The target was a bacterial 8-oxo-dGTP diphosphatase.

Target sequence: MQKQQVDVVAGVICKEDKILICRRKAGKQQAGLWEFPGGKIEKGESHQEALKREIQEELQINILPQEYITKVVHEYAHAVIVLWVYKAAYLEGSITPTDHDKTLWISAEELNKFELAPADQPVVPFLI

Starting binder sequence: QKPSPAKQLYRLIDRFWREHGGLSTKAIKVLREIFKKIRQSKDEKEKEALLKKGEEFLKELAQ

Predicted starting complex, target first:
């Protein structure tokens, strides 16, 4: 049986010189790890529309997607995640997380102080 | 209740983006700076003027 491929968008959301990182709530896997926020791309959505939608749903802020950064393909035991990573501008709203228990605005050079999810780790070299 | 100037401008940008298929890198830079100024302002009249500046910029892009 072939592993399921899941296409996910993630946003490197910038406010001035800071980027947003988010820690997933307690759960089975990935709990306590930091990530660039995003989610699954739905049928018929562009990557940019998926990112805007997911960020509004998860954090209740409004962003403007910018340039594509990279694609990360990461194999977990039960799935292959294809992560499509975009830069995005924070525009407005107060962060009100629904799926994360912590959010921080940090400089890119501070990323090495945080334990990122495996699929998010390859993104770091593009940001420093 | 009337949404804040920042939220109003975002809605105009979102509509423009959907109607025109996106925004150029140059346009994004202009809009990002307007939002920065709105966030920094403590004067509601200034925020309204910045909203109008953003609206005018979008109209120029649309011709």
């Amino acid at each position: 049986m072939q592993k399921q491929q899941v296409d996910v968008v993630a946003g490197v959301i910038c406010k001035e010189d800071k980027i947003l990182i988010c820690r997933r709530k307690a759960g089975k896997q990935q709990a306590g790890l930091w990530e660039f926020p995003g989610g699954k791309i739905e049928k018929g959505e562009s990557h940019q529309e998926a990112l805007k939608r997911e960020i509004q749903e998860e954090l209740q802020i409004n962003i403007l997607p910018q340039e594509y950064i990279t694609k990360v393909v990461h194999e977990y035991a039960h799935a292959v995640i294809v992560l499509w990573v975009y830069k995005a501008a924070y525009l407005e709203g107060s962060i009100t997380p629904t799926d994360h228990d912590k959010t921080l605005w940090i400089s890119a050079e501070e990323l090495n102080k945080f334990e990122l999810a495996p699929a998010d780790q390859p993104v770091v070299p593009f940001l420093i | 209740q009337k949404p804040s100037p920042a939220k109003q401008l975002y809605r105009l940008i979102d509509r423009f983006w959907r109607e025109h298929g996106g925004l150029s890198t140059k346009a994004i830079k202009v809009l990002r700076e307007i939002f920065k100024k709105i966030r920094q302002s403590k004067d509601e009249k200034e925020k309204e003027a910045l909203l109008k500046k953003g609206e005018e910029f979008l109209k120029e892009l649309a011709q």

Every structure here was predicted and every effect judged by comparing modelled interfaces, so nothing was measured.

## Design 1: R11D

The substitution R11D, in the binder's first helix, was predicted to impair binding. Neither arginine nor aspartate made a lasting contact with the target, but the binder shifted. Its Arg39 traded a salt bridge with target Glu16 for one with Glu92, and its Tyr10 and Arg32 gained hydrogen bonds to the target backbone, while packing against target Ala89 and Glu92 was lost. These mixed changes offered no clear explanation. The starting binder remained the template, the best design so far and the basis for the next.

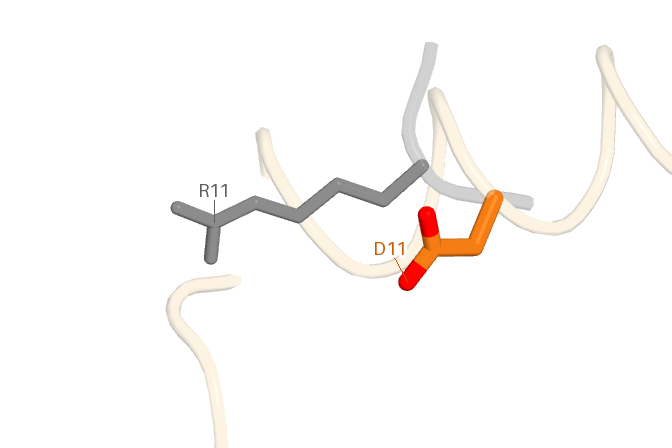
R11D, with the old side chain in gray and the new one in orange; target residues, blue in the close-ups, are too distant to appear here. Only one of the repeated predictions is pictured each time, with dashes for its possible hydrogen bonds; some don't hold up in repeat predictions, and the text doesn't count them.

## Design 2: A6K and R32T

With A6K in the first helix and R32T in the second, the design was far less likely to bind, by the model. In the template, Ala6 lay against target Glu92 and Arg32 against target Ala89. The variant could not be placed reliably on the target, so its contacts were unknown, and neither substitution could be blamed alone.

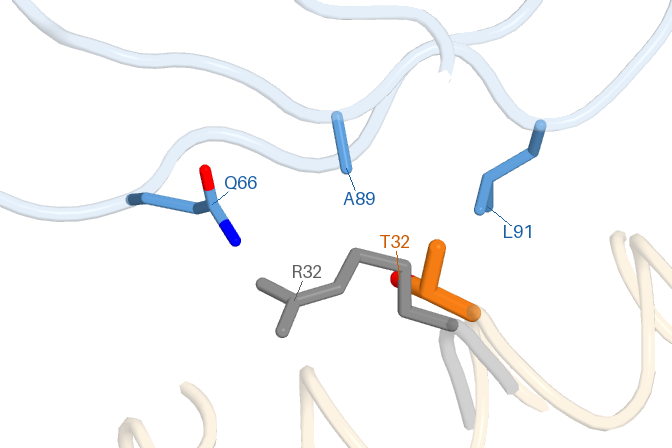
R32T beside target Gln66, Ala89 and Leu91.

## Design 3: A6V and W17Y

Together, A6V and W17Y were predicted to improve binding. Near the start of the first helix, valine kept the contact with target Glu92 and offered more nonpolar surface than alanine. Near its end, tryptophan had touched target Gln48 and Leu64, whereas tyrosine lay against Leu64 and Gln66.

The binder also moved. Its Ile28 left target Leu64 and Gln66 for Ala89, its Lys29 formed a salt bridge with target Glu16, and its Tyr10 hydrogen-bonded to the backbone of target Ile63. This design could not apportion the gain between the substitutions, and both entered the template.

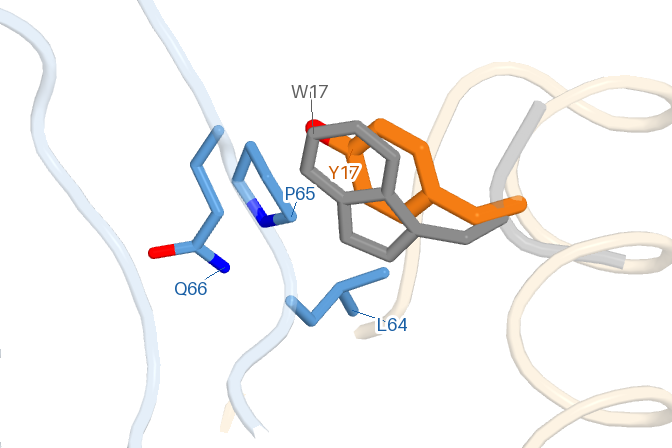
W17Y with target Leu64, Pro65 and Gln66, the old binder superimposed on the new pose.

## Design 4: K7Q, Y10S and K29R

The combination of K7Q, Y10S and K29R was computed to be favorable and became the template. Binder Tyr10 had rested on target Asn62 and Leu91 and bonded to the Ile63 backbone; the much smaller serine instead hydrogen-bonded to target Lys52, against which binder Asp14 now packed as well. In the second helix, Arg29 preserved the salt bridge to target Glu16 and added packing against it. Position 7 had no stable partner before or after. Either polar site may have contributed, but no substitution was tested separately.

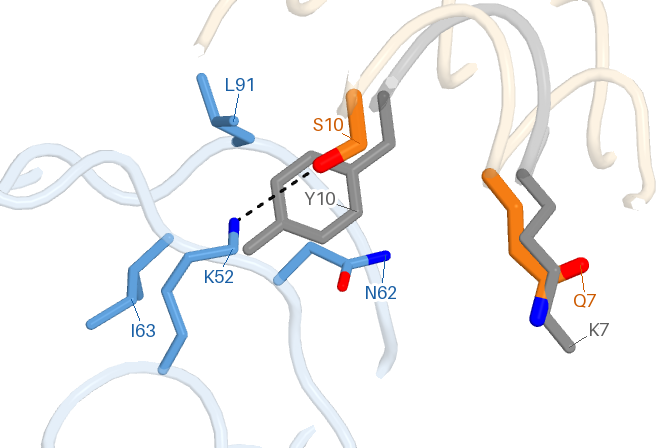
Y10S and K7Q, shown with target Lys52, Asn62, Ile63 and Leu91.

## Design 5: Y17V

Y17V was predicted to be damaging and was not kept. Valine still touched target Leu64 but lacked the tyrosine's contact with Gln66. Along the same helix, binder Ile13 lost its packing on target Leu64, and Ser10 its hydrogen bond to target Lys52. A short, branched side chain probably could not span the patch as the ring had.

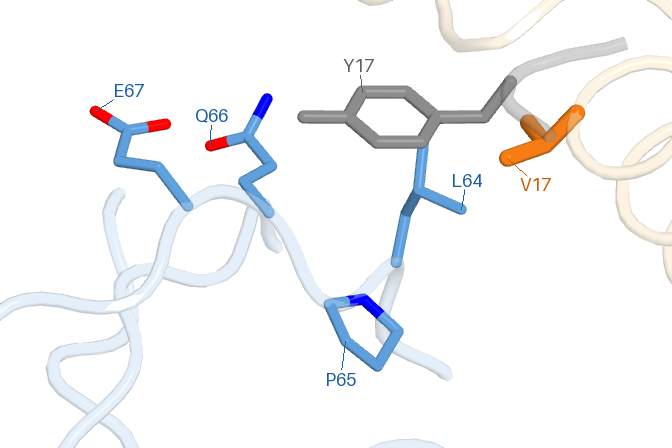
Y17V facing target Leu64, Pro65, Gln66 and Glu67.

## Design 6: D14F

The first-helix substitution D14F was computed to be strongly unfavorable, and the template stayed as it was. Aspartate had formed a salt bridge with target Lys52, while phenylalanine spread over target Gln48, Glu49, Lys52 and Pro65. In this template, which carried a positive Arg11 one turn away, the broader packing may have been too little to repay the loss of an acidic partner for the lysine.

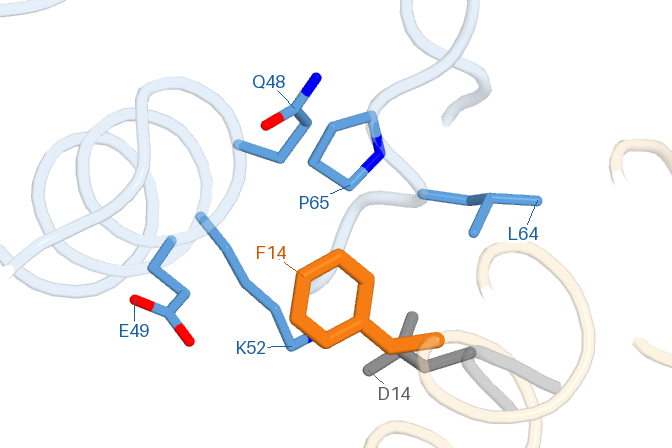
D14F among target Gln48, Glu49, Lys52, Leu64 and Pro65.

## Design 7: S10T and R29Y

Pairing S10T with R29Y was predicted to impair binding severely. The template's Ser10 had hydrogen-bonded to target Lys52 and its Arg29 had paired with target Glu16, but no dependable arrangement emerged for the variant. Threonine retains a hydroxyl while adding a methyl group, and tyrosine cannot form a salt bridge, so crowding, lost charge or both may have been responsible.

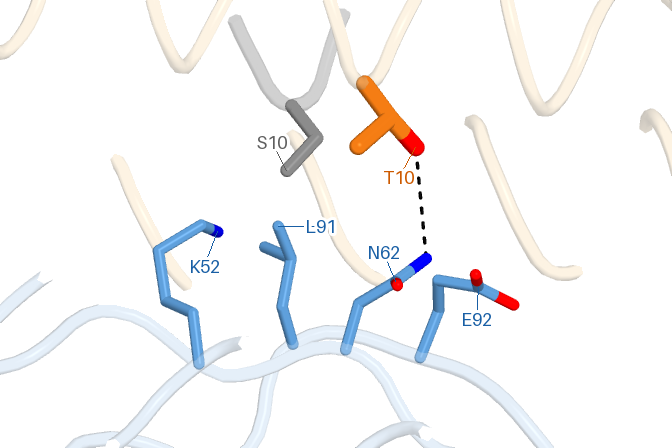
S10T near target Lys52, Asn62, Leu91 and Glu92.

## Design 8: V6I, Y17E and I28S

By the model, a design carrying V6I, Y17E and I28S was much less likely to bind. The replaced residues had all packed against the target: Val6 on Glu92, Tyr17 on Leu64 and Gln66, and Ile28 on Ala89. Exchanging the last two for a charged and a small polar side chain plausibly removed useful nonpolar surface, although the variant's position was uncertain and the individual effects could not be separated.

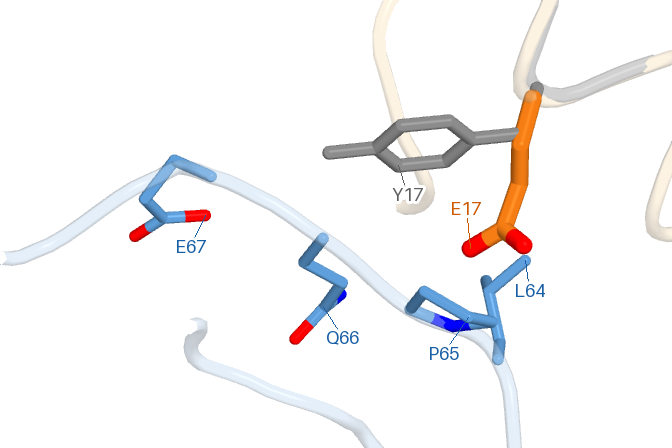
Y17E with target Leu64, Pro65, Gln66 and Glu67, the variant overlaid on the earlier design's pose.

## Design 9: F35L

F35L, in the second helix, was predicted to be highly damaging. Leucine met the same target residues as phenylalanine, Leu91 and Glu92, yet distant contacts changed. Binder Arg29 lost its salt bridge to target Glu16, Ser10 released target Lys52, and Tyr17 moved from target Gln66 to Pro65. The broad aromatic ring may have seated the helices in a way that a smaller aliphatic group could not.

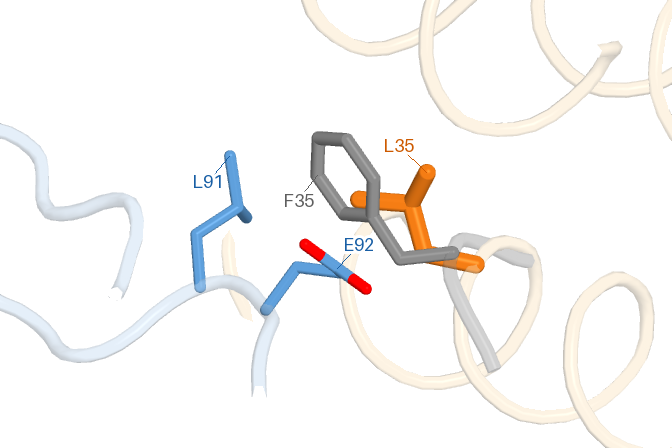
F35L against target Leu91 and Glu92.

## Design 10: I13L

The substitution I13L was computed to be very unfavorable. From the first helix, isoleucine had packed against target Leu64; leucine did so too and also reached target Leu91. The contacts did not explain the loss. Since these isomers differ only in where they branch, the exact shape of the side chain may have mattered.

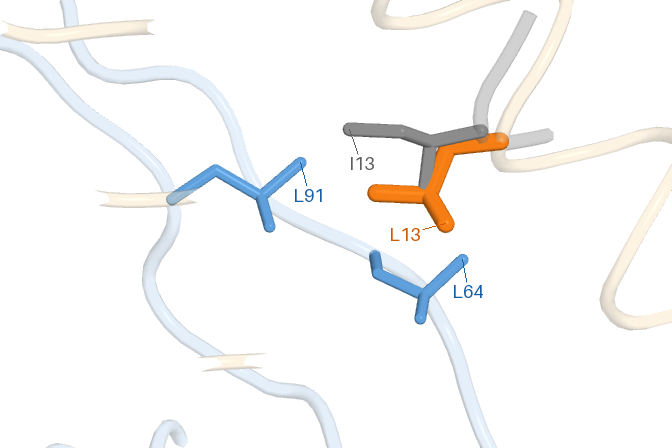
I13L next to target Leu64 and Leu91.

## Design 11: L23F

Introducing L23F into the loop between the first two helices made the design far less likely to bind, by the model. Leucine had only grazed target Leu64 and Gln66. Phenylalanine settled against Leu64, but binder Tyr17 lost target Gln66, Ser10 lost target Lys52, and Arg32 lost target Lys15. The larger ring seemed to gain its contact at the expense of others.

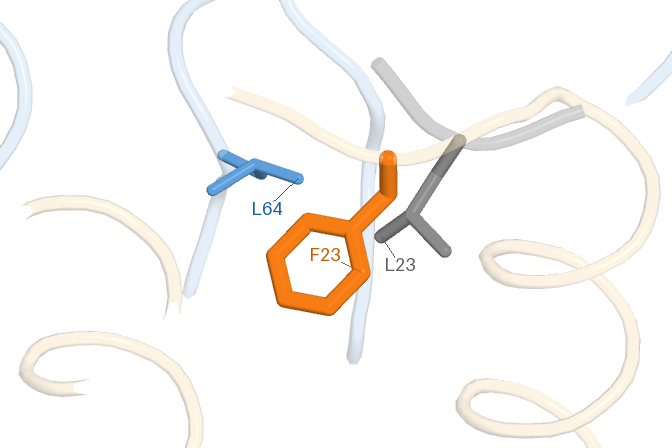
L23F alongside target Leu64.

## Design 12: Y17R

Y17R was predicted to impair binding greatly. Arginine lay against target Gln48 and Leu64, where tyrosine had covered Leu64 and Gln66, and the salt bridge from binder Asp14 to target Lys52 disappeared. A flexible, charged chain was probably a poor replacement for a ring over the leucine, and it may also have competed for the nearby aspartate.

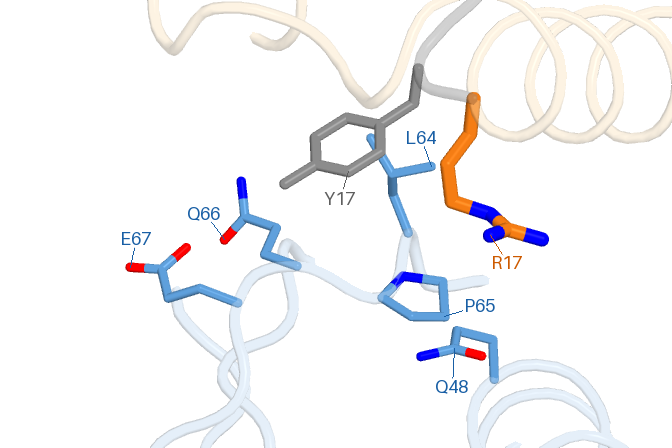
Y17R with target Gln48, Leu64, Pro65, Gln66 and Glu67.

## Design 13: V6A

V6A, which restored the starting residue, was predicted to be severely damaging. Valine had leaned on target Glu92, but alanine now held no persistent contact. Among other rearrangements, binder Ser10 parted from target Lys52 and Arg32 from target Leu91. This reversal isolated the value of Val6 in the current template, where its extra methyl groups probably helped brace the start of the helix against the target.

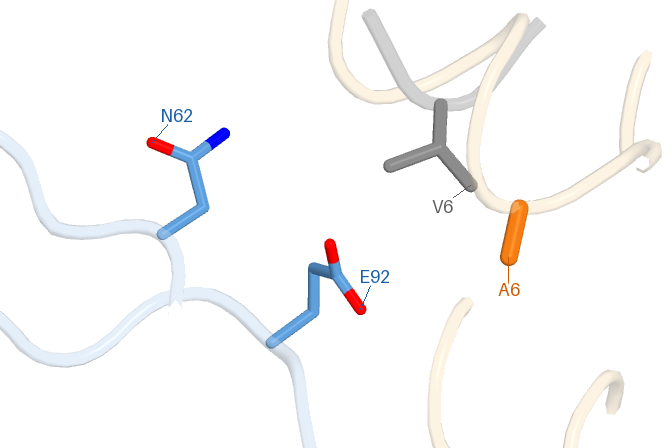
V6A near target Asn62 and Glu92.

## Design 14: S10R, D14Y and F35L

Made together, S10R, D14Y and F35L were computed to be highly unfavorable. The original residues had engaged target Lys52, Leu91 and Glu92, but the variant took up a different pose. Its Arg10 lay on target Pro125 and Phe126, Tyr14 on target Gln121 and Pro122, and Leu35 on target Ile128. F35L had already fared badly alone, so the share of the other substitutions remained unclear.

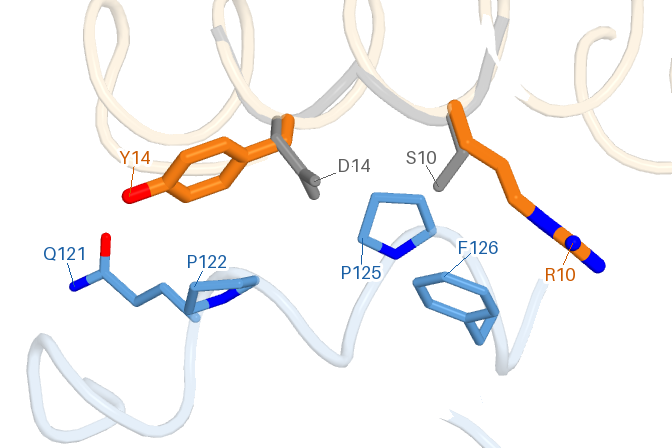
D14Y and S10R with target Gln121, Pro122, Pro125 and Phe126, the old binder superimposed on the new pose.

## Design 15: D14E and R29K

The design with D14E and R29K was less likely to bind, by the model, and Design 4 remained the template. Both substitutions conserved charge. Binder Glu14 kept the packing and salt bridge with target Lys52, but Lys29 merely brushed target Glu16, with which arginine had formed a salt bridge. That loss was a plausible cause, though a cost from the longer acid could not be excluded.

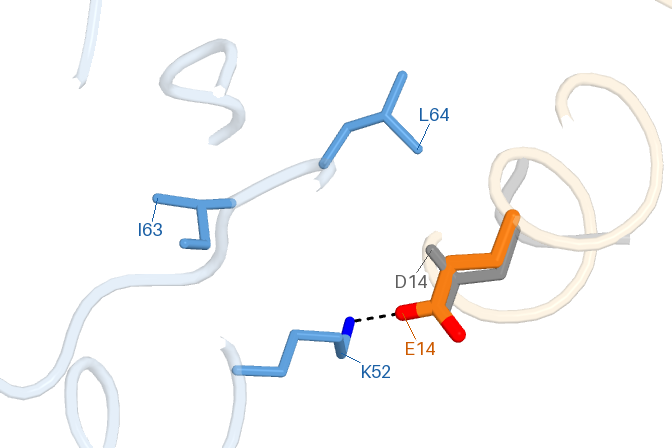
D14E beside target Lys52, Ile63 and Leu64.

## Design 16: R11D

On the current template, R11D was predicted to be advantageous, and it was carried forward. Neither side chain touched the target consistently, while binder Asp14 lost its salt bridge to target Lys52 and Arg32 its packing on target Tyr90, so the contacts did not account for the gain. A more negative helix may have suited the region around Lys52. If so, the benefit depended on the substitutions acquired since Design 1, where the same change had the opposite effect.

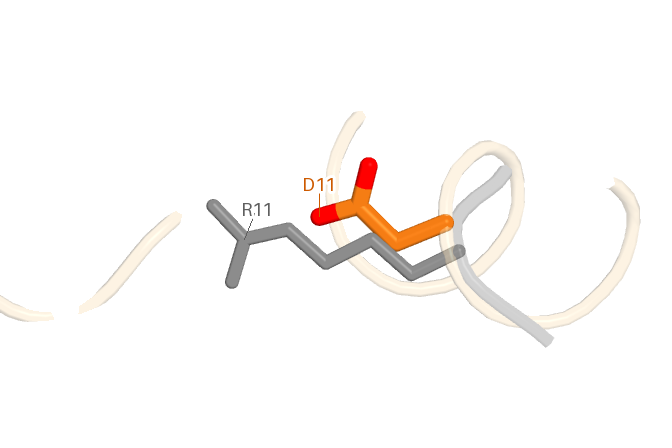
R11D, with no target residue near enough to be drawn.

## Design 17: F57Y

F57Y was predicted to be tolerated, with essentially no change in binding. This third-helix position had no regular contact with the target as either residue, so the added hydroxyl presumably had little to gain or disturb at the interface. The template kept Phe57.

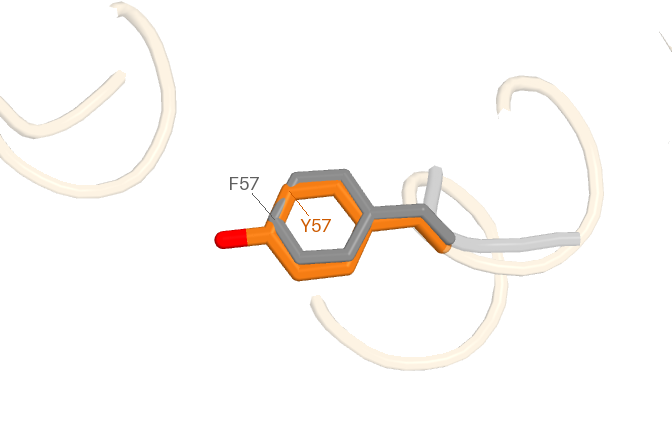
F57Y, too far from the target for any of its residues to be shown.

## Design 18: D14F

Applied to the template containing Asp11, D14F was predicted to improve binding and was adopted. Aspartate at position 14 had by now only packed against target Lys52, whereas phenylalanine covered Gln48, Glu49, Lys52 and Pro65, whose aliphatic carbons can support a ring. Binder Asp11 formed a salt bridge with Lys52, and binder Ser10 and Arg18 gained hydrogen bonds to target Asn62 and Ser46, respectively.

The ring had met the same residues in Design 6, which differed only in having Arg11. The likely reason for the reversal was that Asp11 could take over the pairing with the lysine, freeing position 14 for packing.

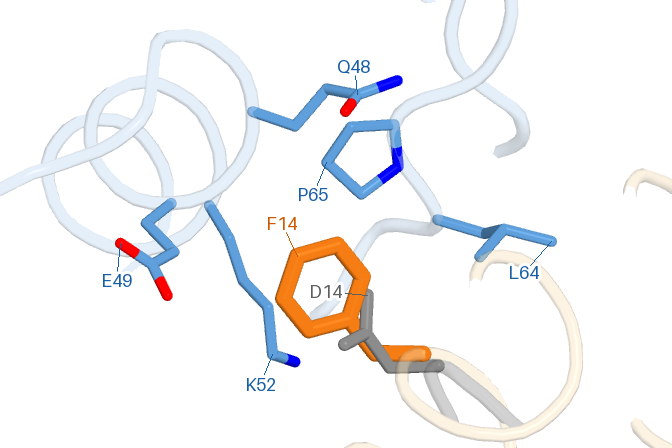
D14F surrounded by target Gln48, Glu49, Lys52, Leu64 and Pro65.

## Design 19: I13R, L23F and R29K

Combining I13R, L23F and R29K was predicted to be highly damaging, and the template was retained. Binder Ile13 had rested on target Leu64 and Leu91, Leu23 had lain against target Leu64, and Arg29 had formed a salt bridge with target Glu16. The model found no trustworthy placement for the variant. A charged arginine probably suited the two target leucines poorly, but L23F alone and R29K alongside D14E had also fared worse on an earlier template, so no single substitution could be held responsible.

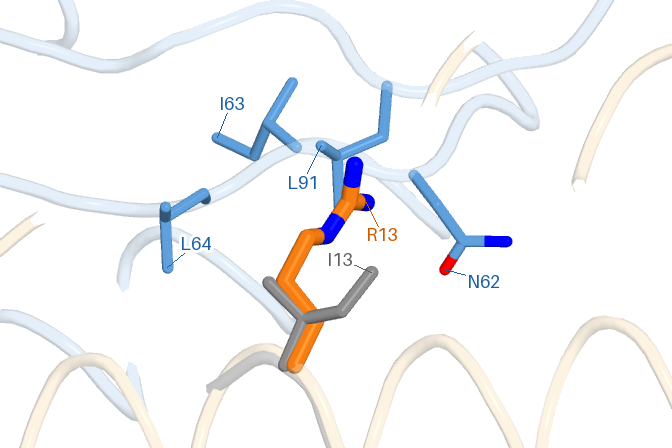
I13R with target Asn62, Ile63, Leu64 and Leu91, the variant overlaid on the earlier design's pose.

## What the predictions favored

Design 18 was the best overall and, by the model, far more likely to bind than the starting binder. It carried A6V, K7Q, Y10S, R11D, D14F, W17Y and K29R.

Final binder sequence: QKPSPVQQLSDLIFRFYREHGGLSTKAIRVLREIFKKIRQSKDEKEKEALLKKGEEFLKELAQ

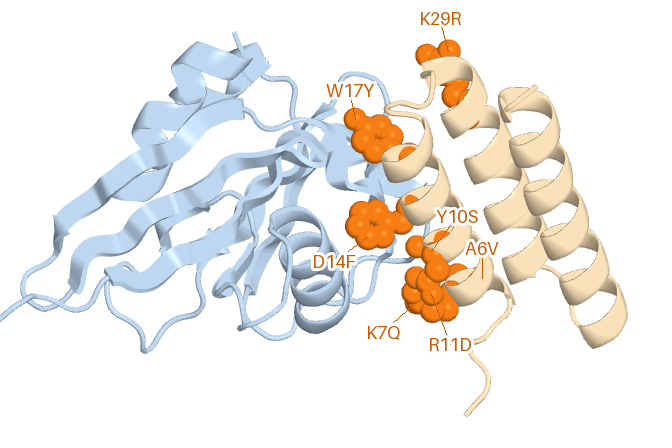
The whole final complex, with the target in pale blue, the binder in pale orange and the side chains changed from the start as orange spheres.

The predictions favored closely fitted nonpolar side chains over the target's strands. Binder Ile13, Tyr17 and Leu23 gathered around target Leu64, with the tyrosine extending to Gln66. Binder Ile28 covered target Ala89, Phe35 lay on target Leu91 and Glu92, and Val6 also met Glu92. Aromatic rings were preferred at binder positions 17 and 35, valine over alanine at 6, isoleucine over leucine at 13, and leucine over phenylalanine at 23.

Around this patch, the favored binder complemented the target's charges. Its Arg29 and Arg32 paired with target Glu16, Arg39 with target Glu92, and Arg18 with target Glu49. Target Lys52 was best served by a small hydrogen-bonding serine at binder position 10, an aspartate at 11 and a phenylalanine at 14, although the serine was never tested alone.

The predictions argued against shrinking binder residues 6, 17 or 35, placing a charge at 17, enlarging the loop residue at 23, or assuming that similar hydrophobic side chains were interchangeable. Every design that replaced Arg29 also fared worse, though always with other substitutions present. An aromatic ring at position 14 was favored only once position 11 supplied an acid for target Lys52.